A glutamate on one of the target's strands stood out in this site, ringed by charged and polar side chains from both antibody chains. The target was a phage head-tail adapter protein from Paenibacillaceae, and the binder was an antibody Fv.

Target sequence: MKRRSWDEVVTLIAIAPGEDEAGYPTPPKEFPREVLANKLNVKGIEFYAANQTGMKADCIFEVHAFEYEGEKLLEYEGKRYAVIRTYGTNDETLELTCSDKLVIS

Starting design: VH: EVQLVQSGAEVKKPGSSVKVSCKASGGSLSTSQFSWVRQAPGQGLEWMGGIYLSSGVPNYAQKFQGRVTITADESTSTAYMELSSLRSEDTAVYYCAREFSYGSRYDLSWGQGTLVTVSS VL: NFMLTQPHSVSESPGKTVTISCTRSSGNSGRVLWYWYQQRPGSAPTTVIYRNTKLHSGVPDRFSGSIDSSSNSASLTISGLKTEDEADYYCQSKDLGDNISVFGGGTKLTVL

Computed backbone of the complex, before any changes:
């Protein structure tokens, strides 16, 4: 197996309710945070999830476990993805399974 | 094609403030990062701070903490840098730079620079 | 608190290869991104290398970037040197934890 190089960057995006200076609601604010990642091959792979038969991932990113704060939105090379599943491969890394079909604007 | 257009040159007195603008044309992406970098005559590049357009949360170099304010207007794709309590050593060209990625396109472009001269 | 150290100047002949180093003064978590910029006299900087090793559009592929995490450093390599490569070159590192960046002092490249 090829050794992981950690040479990709993904942007994890947290979303929080927004308010203007007068306290009125605004569209949700995005809080981007860049992290190092490895991109894994996923094309043609289906995965099992409870109640989600036949779902396809567009990509899988491996990140350091301490970097992930539960973000549901990820951007890679200008394209937005929903984080639809996380999987701990060991104590130090997580696989983020991502789909561009489920991105909520 | 993305262009960064900065506001014009300014001459300021010591103790005053300056506010420089940087408008990105050709795209308004919420994950754009703007940076402010200055260059005194004959000197190297010095990072002052940056901001994500979407969050409006700035980051500042320690040297400028307390004197610099960086803001952004997402609706106009414009970043601003205000430097207060100006001194003669603040005479420099002030650059903005913007980093973004869209699809397979990546861009990190620099504005033309804004000369700020601080003289008594 | 961090400084980036670059050689003040380098020179080399047309057609040869030059490598410009950039070393971070103290260690950290190793979560940094490296960038390289070219600046010709009287002009704004232009981007050469972004996010460690990636070549900015329009930059000839004789330019390349590398990183060495064990030595907390990055390098810009220019092969097949041309006189048009004569410029100042700056490295920048960005810490991913706090989004703080630092520039190196710059390296003047002379092509003799």
């Amino acid at each position: 197996m090829k050794r992981r190089s950690w040479d990709e960057v993904v942007t994890l995006i947290a979303i929080a309710p927004g308010e203007d200076e007068a306290g009125y609601p605004t569209p949700p604010k995005e809080f981007p945070r860049e992290v190092l990642a490895n991109k894994l091959n996923v094309k043609g792979i289906e995965f099992y999830a409870a109640n989600q038969t036949g779902m396809k991932a567009d990509c899988i990113f491996e990140v350091h476990a301490f970097e992930y704060e539960g973000e549901k939105l990820l951007e890679y090379e200008g394209k937005r993805y929903a984080v639809i599943r996380t999987y701990g491969t060991n104590d130090e890394t997580l696989e983020l399974t991502c789909s561009d079909k489920l991105v909520i604007s | 094609e993305v262009q960064l257009v900065q506001s014009g040159a300014e001459v300021k007195k010591p103790g005053s403030s300056v506010k420089v603008s940087c408008k990105a044309s050709g795209g308004s992406l919420s994950t754009s990062q703007f940076s402010w970098v200055r260059q005194a005559p004959g000197q190297g590049l010095e990072w002052m701070g940056g901001i994500y357009l979407s969050s409006g949360v700035p980051n500042y170099a320690q040297k400028f903490q307390g004197r610099v304010t960086i803001t952004a207007d997402e609706s106009t794709s414009t970043a601003y840098m205000e430097l207060s309590s100006l001194r003669s050593e603040d005479t420099a060209v002030y650059y903005c730079a913007r980093e973004f990625s869209y699809g397979s396109r990546y861009d990190l472009s620099w504005g033309q620079g804004t000369l700020v001269t601080v003289s008594s | 608190n961090f400084m980036l150290t670059q050689p003040h100047s380098v020179s080399e002949s047309p057609g040869k290869t030059v490598t410009i180093s950039c070393t971070r003064s103290s260690g950290n978590s190793g979560r940094v991104l490296w960038y390289w910029y070219q600046q010709r006299p009287g002009s704004a900087p232009t981007t050469v290398i972004y996010r460690n090793t990636k070549l900015h559009s329009g930059v000839p592929d004789r330019f390349s970037g590398s990183i060495d995490s064990s030595s907390n450093s990055a390098s810009l390599t220019i092969s097949g040197l041309k006189t048009e490569d004569e410029a100042d070159y700056y490295c920048q590192s960005k810490d991913l934890g706090d989004n703080i960046s630092v520039f190196g002092g710059g390296t003047k490249l002379t092509v003799l």

Residues are numbered sequentially along each chain, not by an antibody scheme. That glutamate, target E34, formed salt bridges with light-chain R51 and K94 and hydrogen bonds with heavy-chain Q33 and Y52. All structures and binding outcomes here were computed, and none was measured. Each trial was compared with the working design, the best one up to that point.

## Trial 1: heavy-chain Q33H/light-chain N99Y

Heavy-chain Q33H/light-chain N99Y was predicted to weaken binding. Q33, in CDR-H1, had hydrogen-bonded to target E34, while N99, in CDR-L3, had only grazed it. The variant could not be placed reliably on the target, and this trial alone could not separate the mutations.

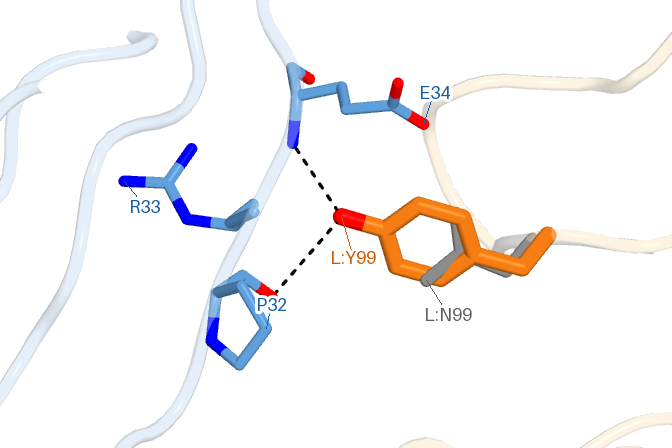
Light-chain N99Y is shown with the old side chain gray, the new one orange, and target P32, R33 and E34 blue. In every panel, a dashed line is a polar contact in that particular model; a bond that most other predictions lack is treated as absent in the text.

## Trial 2: heavy-chain S104D

In the heavy-chain S104D variant, modelled binding was about as strong as in the working design. Both side chains at this CDR-H3 position merely brushed target E77, perhaps too lightly for the added negative charge to matter. The serine stayed.

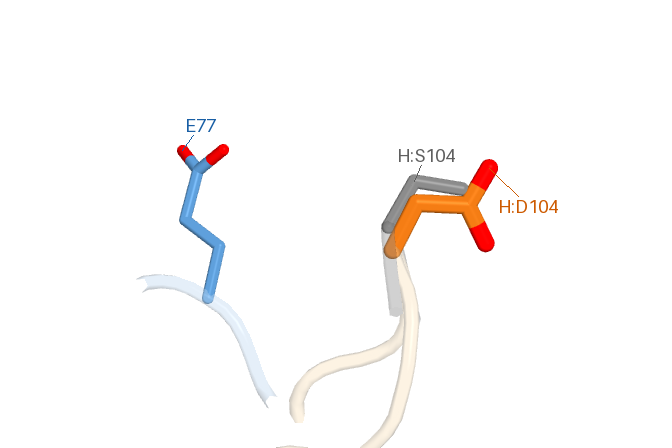
Heavy-chain S104D is shown with target E77.

## Trial 3: heavy-chain T31H

With heavy-chain T31H, the antibody was expected to bind more weakly. T31, in CDR-H1, had rested against target E75 and hydrogen-bonded to it. Histidine gave no dependable model of the complex, possibly because its broad polar ring fitted poorly there.

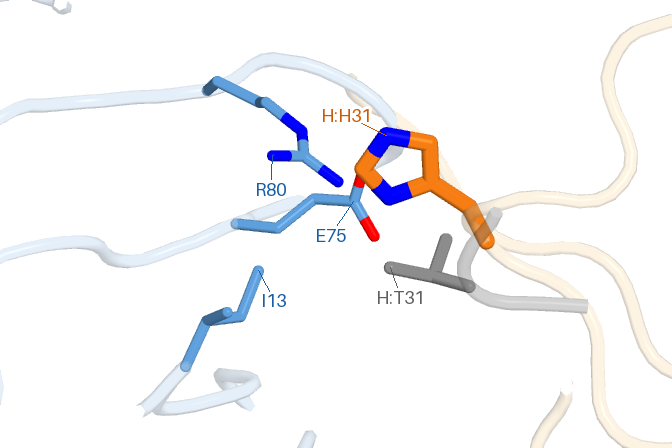
Heavy-chain T31H is laid onto the earlier design's pose, with target I13, E75 and R80.

## Trial 4: light-chain N99Y

Predicted affinity after light-chain N99Y alone turned out lower. The asparagine had hardly reached target E34, yet tyrosine left the binding geometry uncertain. A large ring may have crowded the groups around that glutamate. This mutation could therefore account for trial 1, leaving the effect of heavy-chain Q33H unknown.

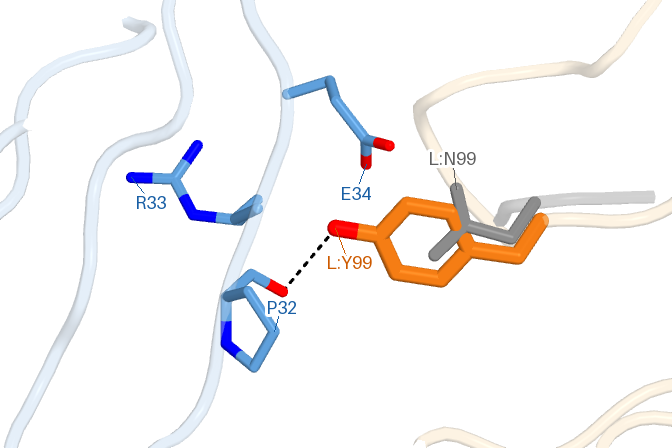
Light-chain N99Y is shown with target P32, R33 and E34.

## Trial 5: heavy-chain S101F

As a result of heavy-chain S101F, computed affinity increased greatly. The CDR-H3 serine had touched target E77 and hydrogen-bonded to the backbone of G78. Phenylalanine gave up that bond and lay against both residues, while heavy-chain S30 gained packing against target E30. Glycine leaves its backbone accessible, which probably offered a good surface for a flat ring. This became the working design.

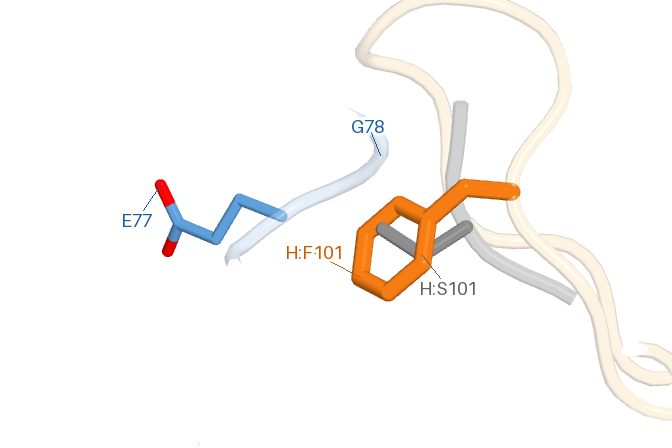
Heavy-chain S101F is shown with target E77 and G78.

## Trial 6: heavy-chain T31I/light-chain G30R

Heavy-chain T31I/light-chain G30R strengthened predicted binding. T31 had by now packed against target T11, P32 and E75, still hydrogen-bonding to E75. Isoleucine instead met the nonpolar target residues I13 and P32. Light-chain position 30, in CDR-L1, only skimmed target L36 before and after.

The gain came even though heavy-chain S30 lost its hydrogen bond and packing with target E30, and heavy-chain Q33 lost its bond to target E34. Both mutations were carried forward.

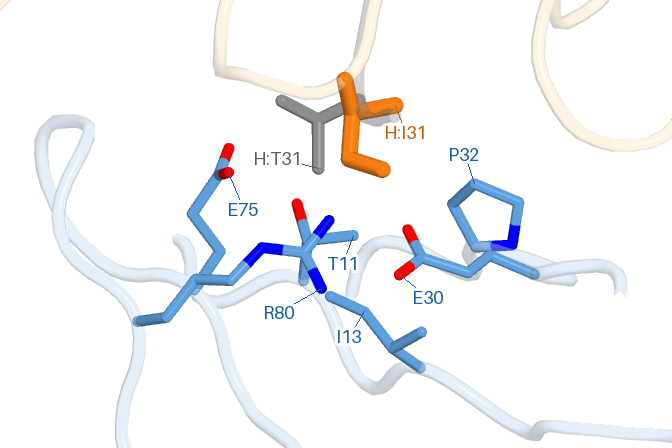
Heavy-chain T31I is shown with target T11, I13, E30, P32, E75 and R80.

## Trial 7: light-chain R30G

In the light-chain R30G variant, computed binding was about as strong as before. Glycine also skimmed target L36, and heavy-chain I31 gained a backbone hydrogen bond to target E75. This reversal pointed to T31I as the source of the previous gain, probably through hydrophobic packing. The working design kept the arginine.

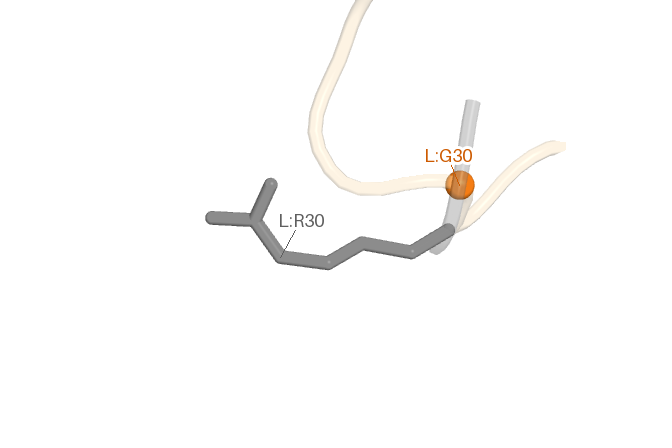
Light-chain R30G is shown, with no target residue close enough to draw.

## Trial 8: heavy-chain S55D

The heavy-chain S55D variant was predicted to bind more weakly. In CDR-H2, S55 had packed against target F31 and used its backbone to hydrogen-bond with target K29 and the backbone of E30. Aspartate lost the E30 bond, and heavy-chain V57 came away from target F31. Its extra bulk, or its charge near a glutamate, may have shifted the loop.

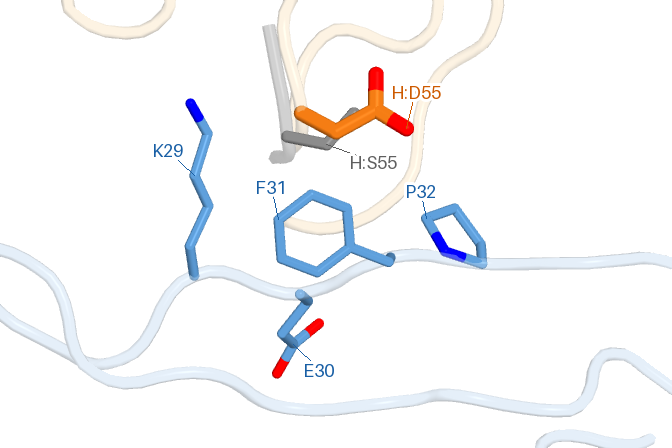
Heavy-chain S55D is shown with target K29, E30, F31 and P32.

## Trial 9: heavy-chain Y52L

Modelled affinity following heavy-chain Y52L was far lower. This CDR-H2 tyrosine had lain against target P32 while hydrogen-bonding to E34. Aromatic rings pack well against proline, and leucine has neither the ring nor the hydroxyl, which may explain why no convincing complex emerged.

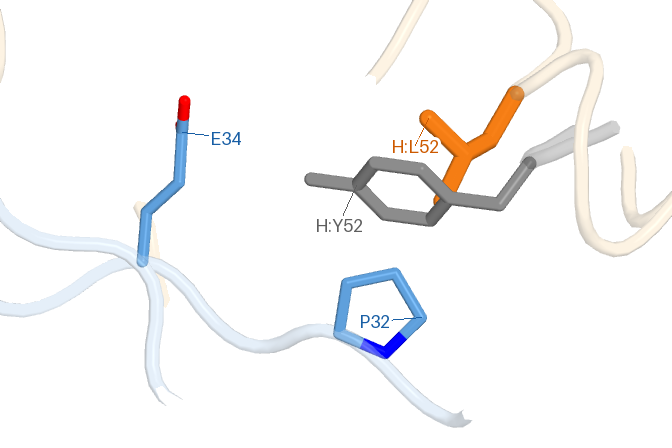
Heavy-chain Y52L is shown with target P32 and E34.

## Trial 10: heavy-chain L53P

With heavy-chain L53P, predicted affinity increased. Neither residue at this CDR-H2 position touched the target consistently. However, heavy-chain S54 gained a backbone-to-backbone hydrogen bond with target E30, and heavy-chain I31 gained a backbone bond to target E75. Proline restricts backbone rotation, so it may have held the loop in a shape suited to the target strand. It joined the working design.

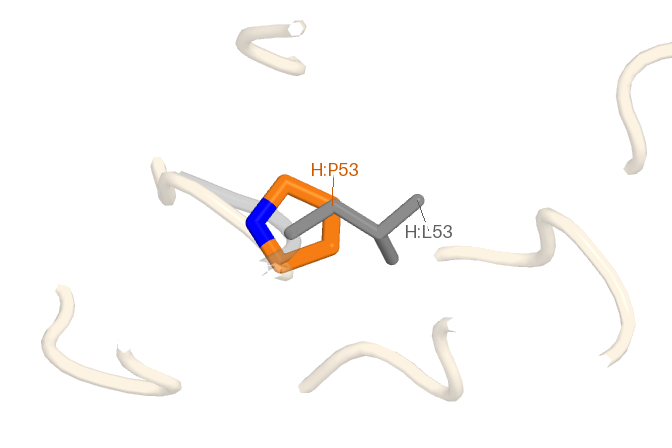
Heavy-chain L53P is shown, with no target residue near enough to draw.

## Trial 11: heavy-chain S55K

Heavy-chain S55K greatly weakened modelled binding. Serine had paired with the backbone of target E30 and rested against F31, whereas lysine yielded no trustworthy placement. Since both charges had now fared worse here, size or loop geometry seemed a likelier explanation than charge alone.

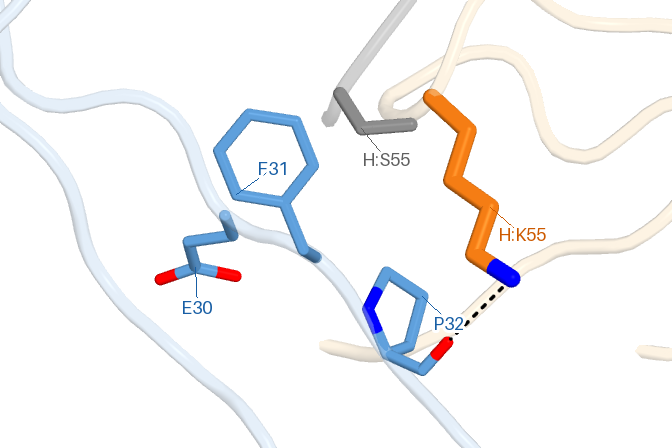
Heavy-chain S55K is shown with target E30, F31 and P32.

## Trial 12: heavy-chain S32V/R105K

In the heavy-chain S32V/R105K variant, expected binding roughly matched the working design. These positions, in CDR-H1 and CDR-H3 respectively, made no lasting contact with the target before or after. Neither mutation was kept.

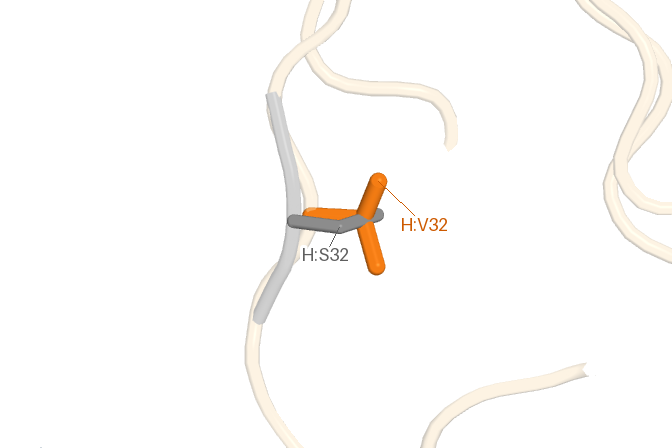
Heavy-chain S32V is shown, with no target residue within drawing range.

## Trial 13: heavy-chain L29N/light-chain V32T

With heavy-chain L29N/light-chain V32T, the antibody was predicted to bind about as strongly. Both mutations, in CDR-H1 and CDR-L1, added polarity at positions that did not steadily engage the target. The working design stayed as it was.

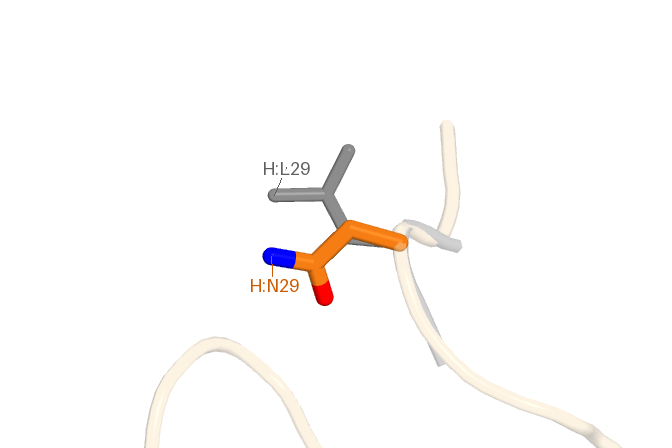
Heavy-chain L29N is shown, with the target too distant to draw.

## Trial 14: heavy-chain S32V/light-chain S29W

Computed affinity after heavy-chain S32V/light-chain S29W was essentially unchanged. Neither serine had a stable partner on the target, and neither replacement found one, not even the large tryptophan in CDR-L1. Both were set aside.

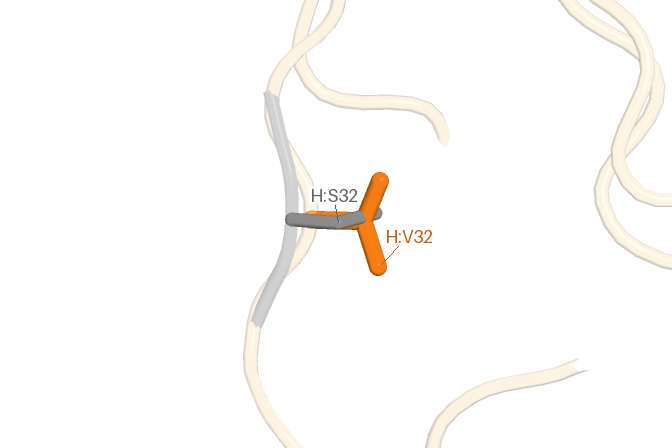
Heavy-chain S32V is shown, with no target residue close enough to include.

## Trial 15: heavy-chain Y52R/F101P

As a result of heavy-chain Y52R/F101P, predicted affinity fell sharply. The pair removed the rings that had lain against target P32 and against E77 and G78, and the complex could not be modelled with confidence. Arginine might in principle pair with target E34, but no rescue was evident. The loss could not be divided between the mutations.

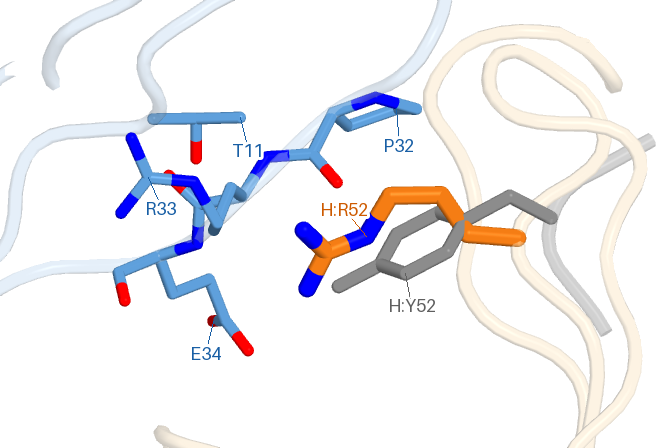
Heavy-chain Y52R is laid onto the earlier design's pose, with target T11, P32, R33 and E34.

## Trial 16: heavy-chain S30Y/Y52M

Heavy-chain S30Y/Y52M was computed to weaken binding severely, leaving no reliable arrangement. S30, in CDR-H1, had only grazed target E75 and G78, while Y52 had engaged target P32 and E34. Losing that tyrosine was the likelier cause, given trial 9, although S30Y was not tested alone.

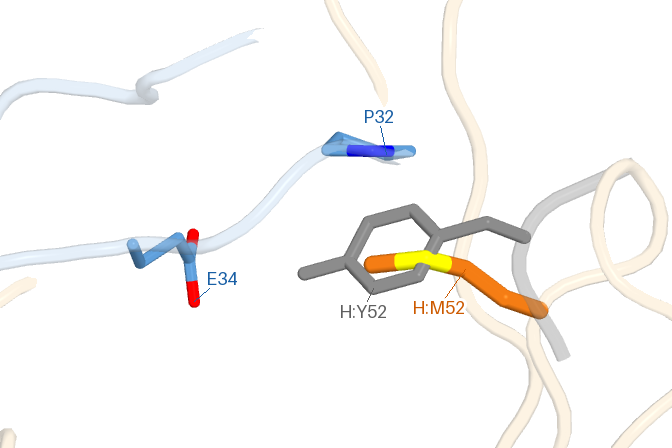
Heavy-chain Y52M is shown with target P32 and E34.

## Trial 17: heavy-chain S55I/light-chain K94H

In the heavy-chain S55I/light-chain K94H variant, modelled binding was far weaker, and the antibody's placement was uncertain. Isoleucine added bulk where serine had met target E30 and F31. In CDR-L3, a mostly neutral histidine replaced the lysine that had formed a salt bridge with target E34. Either change could have been responsible.

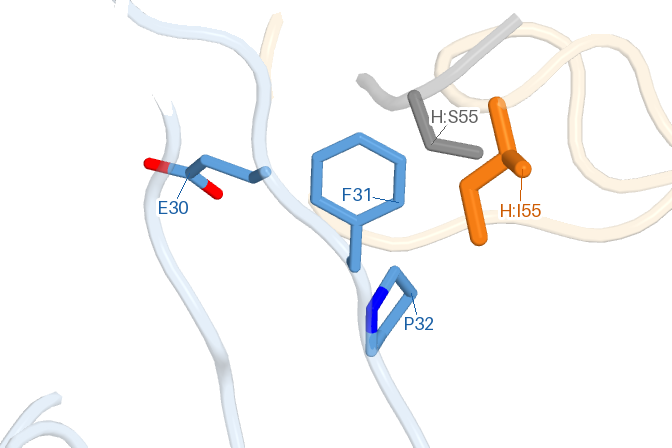
Heavy-chain S55I is shown with target E30, F31 and P32.

## Trial 18: heavy-chain L29N

With heavy-chain L29N alone, the antibody was expected to bind about as well as the working design. Leucine had made no persistent contact, and asparagine only just reached target G78. The result agreed with trial 13, and the mutation was not kept.

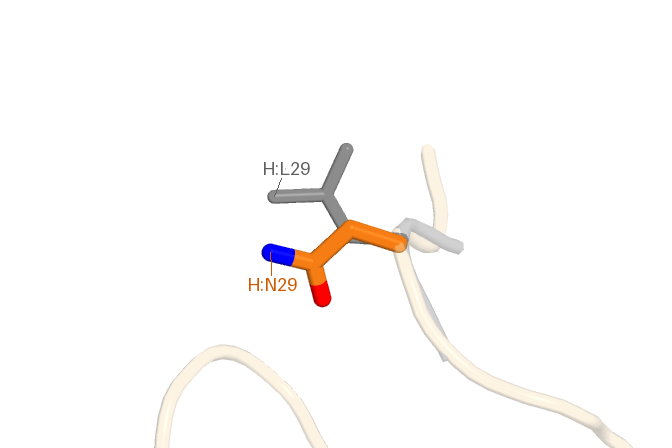
Heavy-chain L29N is shown, with no target residue near enough to include.

## What the predictions favored

The best design carried heavy-chain T31I/L53P/S101F and light-chain G30R. It was predicted to bind far better than the starting design, with a confidently modelled interface.

Final design: VH: EVQLVQSGAEVKKPGSSVKVSCKASGGSLSISQFSWVRQAPGQGLEWMGGIYPSSGVPNYAQKFQGRVTITADESTSTAYMELSSLRSEDTAVYYCAREFFYGSRYDLSWGQGTLVTVSS VL: NFMLTQPHSVSESPGKTVTISCTRSSGNSRRVLWYWYQQRPGSAPTTVIYRNTKLHSGVPDRFSGSIDSSSNSASLTISGLKTEDEADYYCQSKDLGDNISVFGGGTKLTVL

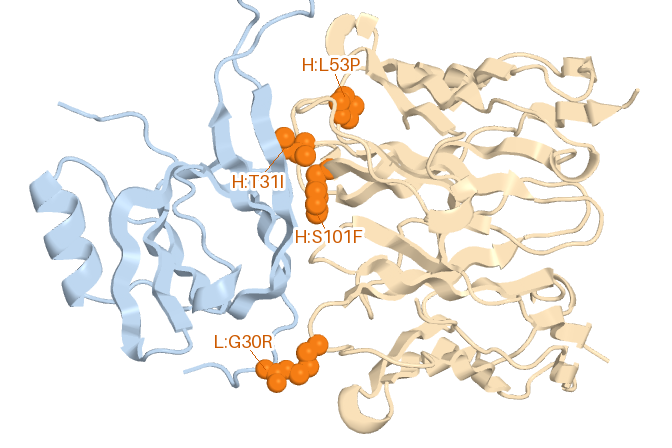
The final complex is shown with the target pale blue, the binder pale orange, and side chains that differ from the start as orange spheres.

The predictions favored nonpolar packing even on this acidic surface: phenylalanine at heavy-chain 101 against target E77 and G78, and isoleucine at heavy-chain 31 against target I13, P32 and E75. In CDR-H2, they favored tyrosine at 52 to span target P32 and E34, proline at 53, and a small serine at 55. That arrangement paired the backbones of heavy-chain S54 and S55 with target E30 and set heavy-chain V57 against target F31.

The best design also retained positive light-chain residues, R51 and K94 at target E34 and R31 at target E67. Light-chain L33 covered target V9, and light-chain L96 covered target E34 to L36. None of these was varied alone, so their importance was inferred from contacts.

Changes at the fringe mostly made little difference. The predictions argued against histidine at heavy-chain 31, tyrosine at light-chain 99, larger or charged residues at heavy-chain 55, and giving up the ring and hydroxyl of heavy-chain Y52.